Mutating an antibody Fv against a DUF3630 family protein

The target was a DUF3630 family protein from Chloroflexota: MNQAEFVIFAELDRDVFDQILERLMHHFQNVQFGRQGDDWIWVNFSNGKIEIDTFYSTNLEVKGERRQYSIAMELLHVLENKWIIKEFDPPKVDLTR

The starting Fv, numbered sequentially along each chain, was: VH: QVQLQESGPGLVKPSETLSLTCTVSGFSLDNATIHWVRQAPGKGLEWLGVIIADGFKFYNTPFTSRLTISVDTSKNQFSLKLSSVTAADTAVYYCARFQLLTLPHWGQGTLVTVSS VL: EIVLTQSPDFQSVTPKEKVTITCRASQSVDNYLHWYQQKPDQSPKLLIKHASTLQSGIPSRFSGSGSGTDFTLTINSLEAEDAATYYCQQSLELPATFGQGTKLEIK

Here is the predicted structure of the unmutated complex.
Amino acid sequence: MNQAEFVIFAELDRDVFDQILERLMHHFQNVQFGRQGDDWIWVNFSNGKIEIDTFYSTNLEVKGERRQYSIAMELLHVLENKWIIKEFDPPKVDLTR
Amino acid sequence: QVQLQESGPGLVKPSETLSLTCTVSGFSLDNATIHWVRQAPGKGLEWLGVIIADGFKFYNTPFTSRLTISVDTSKNQFSLKLSSVTAADTAVYYCARFQLLTLPHWGQGTLVTVSS
Amino acid sequence: EIVLTQSPDFQSVTPKEKVTITCRASQSVDNYLHWYQQKPDQSPKLLIKHASTLQSGIPSRFSGSGSGTDFTLTINSLEAEDAATYYCQQSLELPATFGQGTKLEIK
């Protein structure tokens, strides 16, 4: 079992980027973001970051290591259901990494 | 009202497979997350693995070759199988509901003894 | 895997005294460290979540502090019913891990 495998946990609605960002910044202490061509948000934790970006999709992909599953689910819980377009269960292996 | 209840064989012979069920009620299984934890007599808590209904599983490293965790949502049951058991697998086995990064709801536990 | 080391392993304590139990993580777990109480023949019971937040229904004599790698559970005025084993647990990453436990007994 590859515990360091990089996966996609969900897709979020890019159209509500500002609402997603505001909710994440309210709940998490270390959030970075940018909007230059693609949209991206990094939620940083001591063991690495959860990446949320449009680099390989028209929607925001929520990505991280498989071992970060629990914190990724907390992140998704902080967001409302209408902002989550698709949740992958199990998480989808990110072949771009 | 959230409830979890483990059930199992009580006694298992060495080299055989230990099989347990955790029957749950009082919450939706759609995104339910169940952790399995065991405790050998007089010892501490040992985390075994986690399952999300409909898919995600993660097993603790020492158990990856012997442990299978599964769910049957139509029966509100989570199951654990541990193959090739030895006396070291004698323990009380718990299922617990994961919620908001903690384990606030636990079953009562079921003792499994591995003995000839 | 993140190893949690509790101290002490065992402590015999007089009622009404202040008790501190520590949990040290092998790497930072931010504030994703939780405390459980387990009495003989019972299931673990969640006491403190996210390092310092008291679970509903837990007496205010229990408190938690710390972040990163060093955490403390405090019982400010020990009562006889607090005799139990206490465990810390991290949920930042899988596998989830527990400390080895700290057993408190009443003198």

All structures and binding effects here came from computation, and none was measured.

1. The first candidate was VH F58Q + VL L92N + VL E93S. VH F58 lay against target R67, VL L92 touched target N47, and VL E93 made a hydrogen bond to that asparagine and a salt bridge to the arginine. The candidate was predicted to bind far worse than the starting parent sequence. It had no reliable placement, perhaps because two nonpolar contacts and a charge pair were disturbed together.

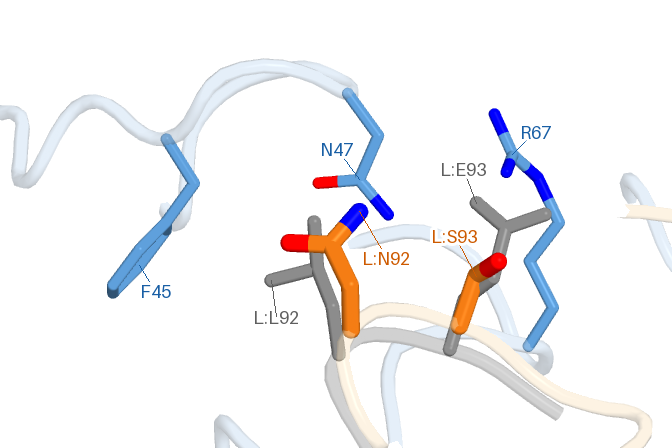
VL L92N + VL E93S overlaid on the parent's pose near target F45, N47 and R67, with old side chains gray, new ones orange and target residues blue. These views use one predicted model apiece and draw its polar contacts as dashes; a bond that most other predictions lack is treated as absent in the text.

2. In VH L100Y + VH L101Q + VL Y32L, the outgoing residues touched, respectively, target H77; target S70, I71 and E74; and target F45 and I71. By the model, binding became much less likely. The geometry was uncertain, but poorer nonpolar cover for target I71 was one possible cause.

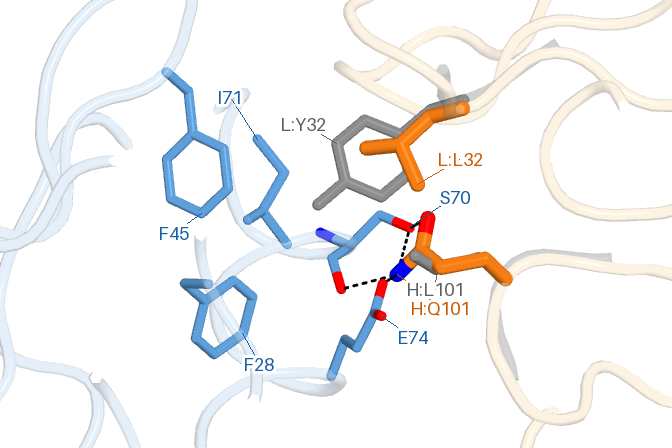
VH L101Q + VL Y32L near target F45, S70, I71 and E74.

3. Next came VH T33S + VL L92Y + VL E93D. The threonine had no consistent contact, the leucine rested on target N47, and the glutamate engaged target N47 and R67. This candidate scored far below the parent sequence. The model could not place it with confidence; tyrosine may have been too bulky, though its effect was not isolated.

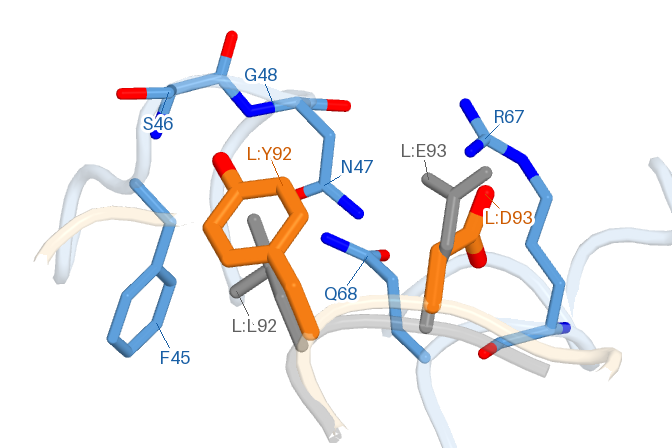
VL L92Y + VL E93D overlaid on the parent's pose near target F45, N47 and R67.

4. VH I52D replaced an isoleucine lying against target Y69 and D89. The candidate was predicted to bind much more tightly and became the parent sequence. The aspartate formed a hydrogen bond with target Y69, suggesting that the tyrosine's hydroxyl favored a polar partner. That benefit apparently outweighed putting a negative charge near target D89.

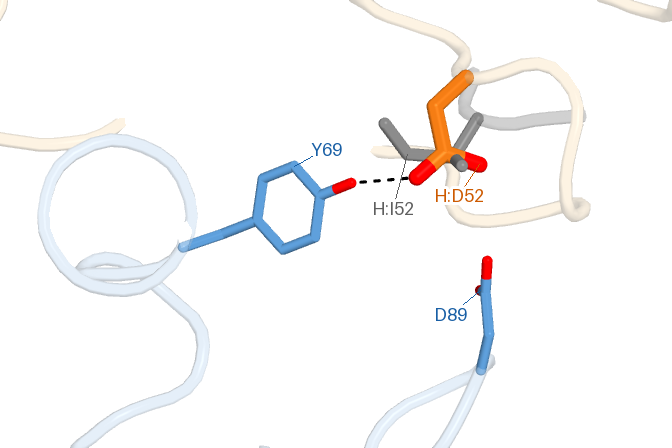
VH I52D beside target Y69 and D89.

5. VH F58R exchanged the ring resting on target R67 for an arginine. Predicted binding was far weaker, and no dependable pose emerged. An aromatic ring can lie along an arginine side chain, so the mutation plausibly traded good packing for repulsion between positive charges.

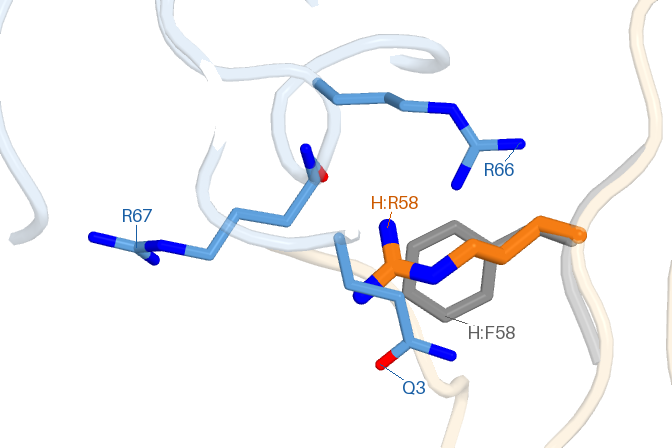
VH F58R overlaid on the parent's pose near target Q3, R66 and R67.

6. VH D52I + VH F56Y + VL Y32L altered the aspartate bonded to target Y69, the phenylalanine against target R66, Y69 and P91, and the tyrosine covering target F45 and I71. The combination scored far below the parent sequence. Its contacts were unresolved, but isoleucine could not keep the aspartate's hydrogen bond, which probably contributed.

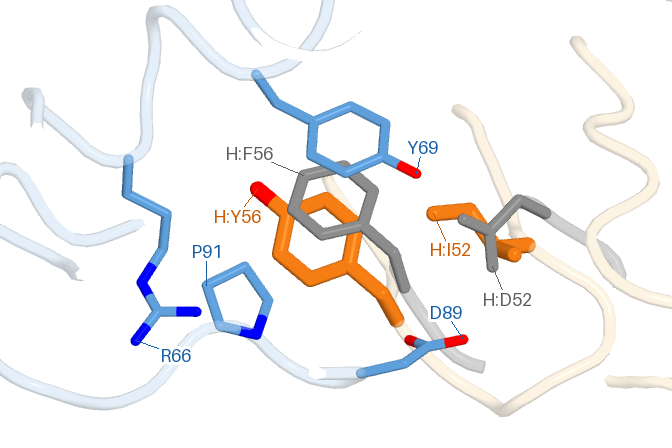
VH D52I + VH F56Y among target R66, Y69, D89 and P91.

7. VL S28T + VL Y32Q + VL L92I changed a serine hydrogen-bonded to target S46, the tyrosine over target F45 and I71, and a leucine touching target F45 and N47. The model judged this candidate much less likely to bind. Its position was uncertain, so disrupted packing around target F45 remained only a plausible explanation.

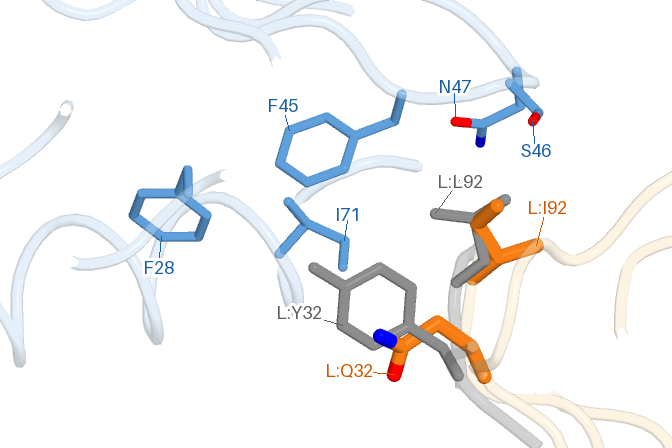
VL Y32Q + VL L92I near target F45, S46, N47 and I71.

8. In the parent of VH F98A + VL Y32F + VL S91H, VH F98 pressed on target S70, VL Y32 covered target F45 and I71, and VL S91 just grazed target S70. The candidate was predicted to bind worse. VL F32 kept both contacts and VL H91 gained packing and a hydrogen bond with target S70, but VH A98 made no lasting contact. Losing that ring may have cost more than the histidine supplied.

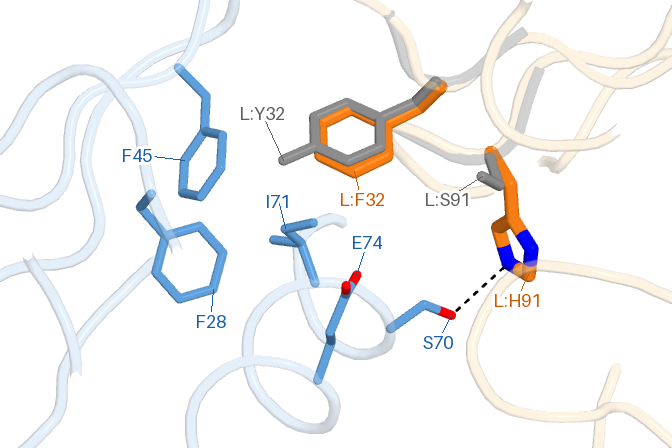
VL Y32F + VL S91H near target F45, S70 and I71.

9. VH D52Y + VH L101Y + VL L92I replaced the hydrogen-bond partner of target Y69, the leucine on target S70, I71 and E74, and the leucine on target F45 and N47. Much weaker binding was predicted. No trustworthy arrangement was found, possibly because the added rings crowded the interface or the aspartate's bond was lost.

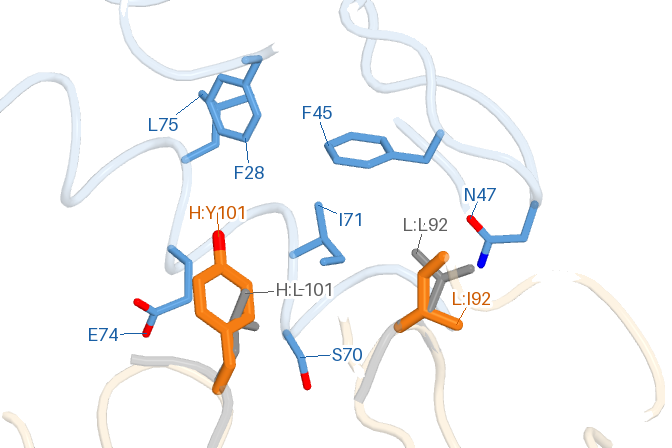
VH L101Y + VL L92I near target F45, N47, S70, I71 and E74.

10. VH N31R + VH D54N + VL E93D changed an asparagine without a regular partner, an aspartate against target D89, and the glutamate engaging target N47 and R67. This candidate scored above the parent sequence and took its place. VH R31 formed a salt bridge with target E87, while VH N54 still touched target D89 without opposing its charge. VL D93 kept the glutamate's bonds and lay against target R67, and VL L92 gained a backbone hydrogen bond to target N47. A better match to the target's acidic residues seemed a likely reason.

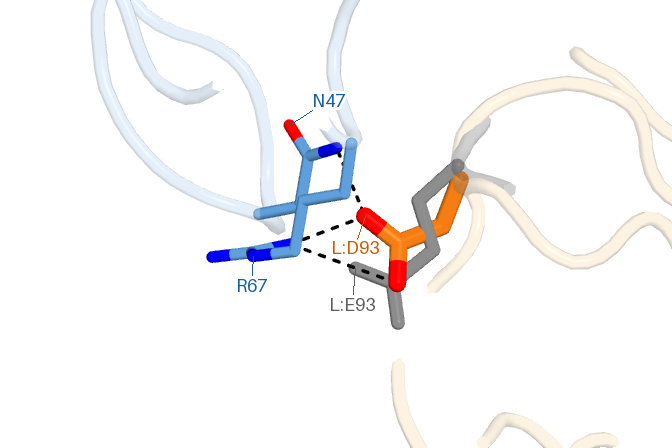
VL E93D beside target N47 and R67.

11. VL D93E lengthened the acid bonded to target N47 and R67. It scored about level with the parent sequence, which was retained. Glutamate kept the same interactions; elsewhere, VH Y59 gained a backbone hydrogen bond to target Q3 and VL L92 lost its own to target N47. Either acid appeared suitable, pointing to the VH mutations as the source of candidate 10's gain.

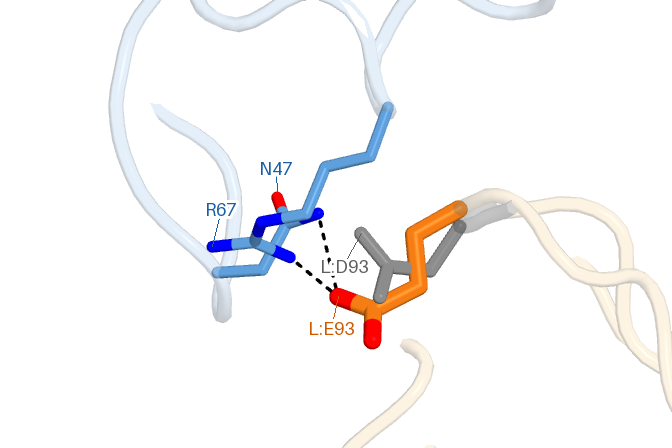
VL D93E beside target N47 and R67.

12. VH F98L put leucine in place of the ring touching target S70. By the model, the candidate was less likely to bind. Like alanine in candidate 8, leucine held no consistent contact, suggesting that a nonpolar side chain also needed the ring's reach or shape here.

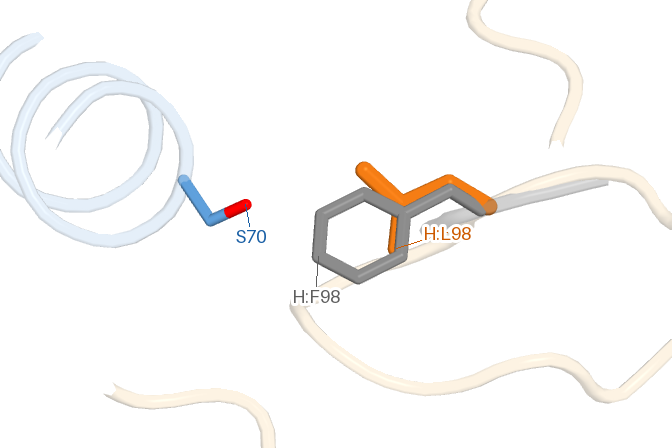
VH F98L beside target S70.

13. VH L101F + VL L92E + VL P95A involved the leucine on target S70, I71 and E74, the leucine on target F45, N47 and I71, and a proline with no persistent contact. The prediction was for far worse binding, with no convincing pose. Extra bulk against the target helix, charge beside nonpolar residues or a loosened VL loop could each have contributed.

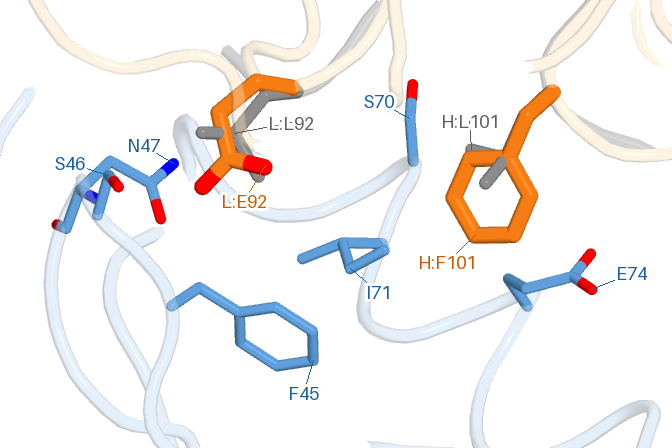
VH L101F + VL L92E overlaid on the parent's pose near target F45, N47, S70, I71 and E74.

14. VH F56Y added a hydroxyl to a residue that nestled against target R66, Y69 and P91 and made a backbone hydrogen bond to target D89. It scored far below the parent sequence. Tyrosine kept the packing and bonded to the backbone of target R66, but the bond to target D89 disappeared. The hydroxyl may have shifted the loop, although this exchange hardly explained so large a drop.

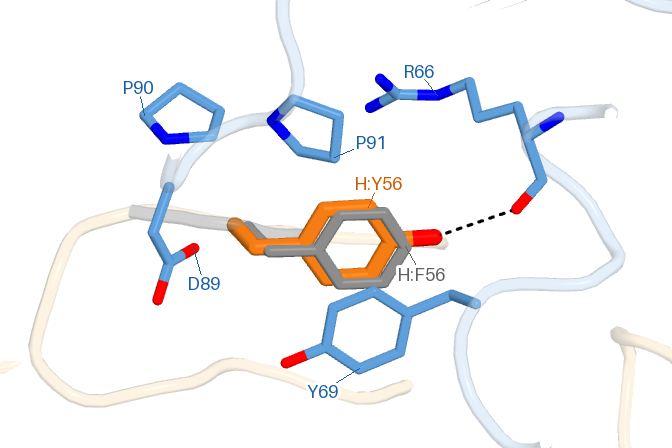
VH F56Y among target R66, Y69, D89 and P91.

15. VH R31G removed the side chain paired with target E87. The candidate was predicted to bind more weakly. Glycine made no stable contact, and new packing between VH D52 and target Y69 did not compensate. This supported a role for the salt bridge, though glycine's flexibility might also have mattered.

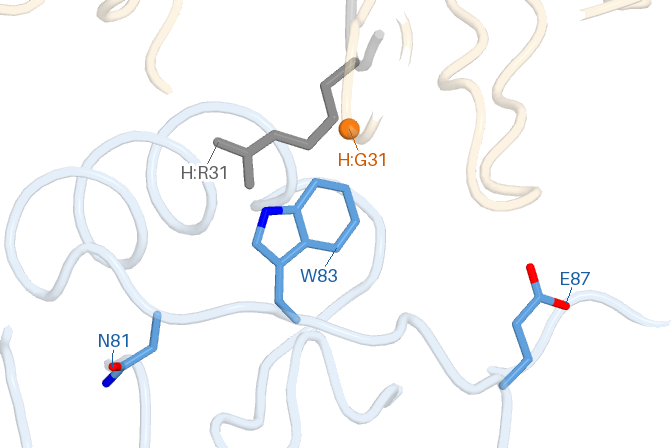
VH R31G near target N81, W83 and E87.

16. VH N54D + VL D30S + VL L92V changed the asparagine touching target D89, an aspartate hydrogen-bonded to the side chain and backbone of target S46, and the leucine on target F45, N47 and I71. Binding was much less likely, by the model. The new contacts could not be assigned, but renewed repulsion from target D89 and shorter VL side chains were plausible causes.

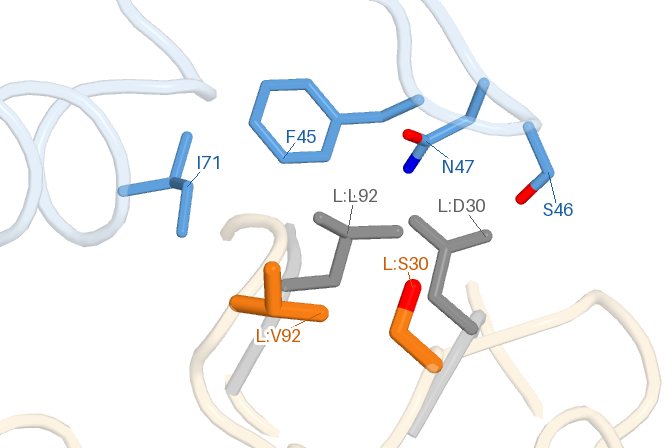
VL D30S + VL L92V near target F45, S46, N47 and I71.

The best design was candidate 10, which carried VH N31R + VH I52D + VH D54N + VL E93D and was predicted to bind far better than the start: VH: QVQLQESGPGLVKPSETLSLTCTVSGFSLDRATIHWVRQAPGKGLEWLGVIDANGFKFYNTPFTSRLTISVDTSKNQFSLKLSSVTAADTAVYYCARFQLLTLPHWGQGTLVTVSS VL: EIVLTQSPDFQSVTPKEKVTITCRASQSVDNYLHWYQQKPDQSPKLLIKHASTLQSGIPSRFSGSGSGTDFTLTINSLEAEDAATYYCQQSLDLPATFGQGTKLEIK

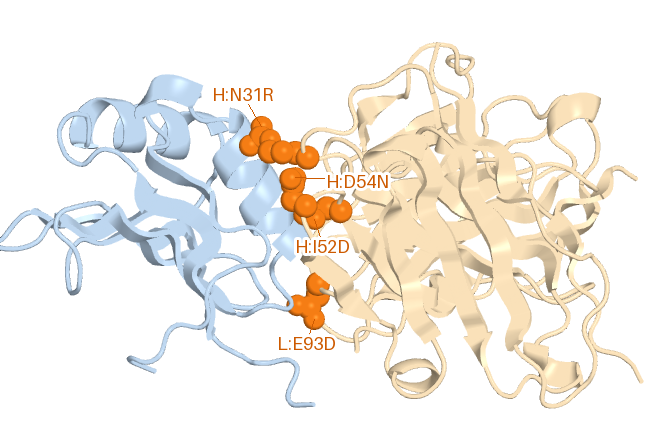
The final complex, with the target pale blue, the Fv pale orange and side chains that differ from the start as orange spheres.

The predictions favored a binder with well-placed polar groups: aspartate at VH 52 for target Y69, the clearest single gain; arginine at VH 31 for target E87; and either acid at VL 93 for target N47 and R67. Neutral asparagine at VH 54 appeared to suit target D89, although it was never tested alone.

They also favored phenylalanine at VH 56 against target R66, Y69 and P91, at VH 58 against target R67, and at VH 98 against target S70. VH L100 and L101 lay on the target's helical surface, VL Y32 and L92 covered target F45 and I71, and VL S28 and D30 hydrogen-bonded to target S46. These six were mutated only in combinations, so their individual requirements stayed uncertain. Backbone hydrogen bonds from VH K57 and VL L94 held target R66 and R67.

The predictions argued against tyrosine at VH 56, arginine at VH 58, a smaller side chain at VH 98 and glycine at VH 31. More tentatively, they discouraged replacing VH L101 or VL L92, since every combination that did so scored far below its parent sequence.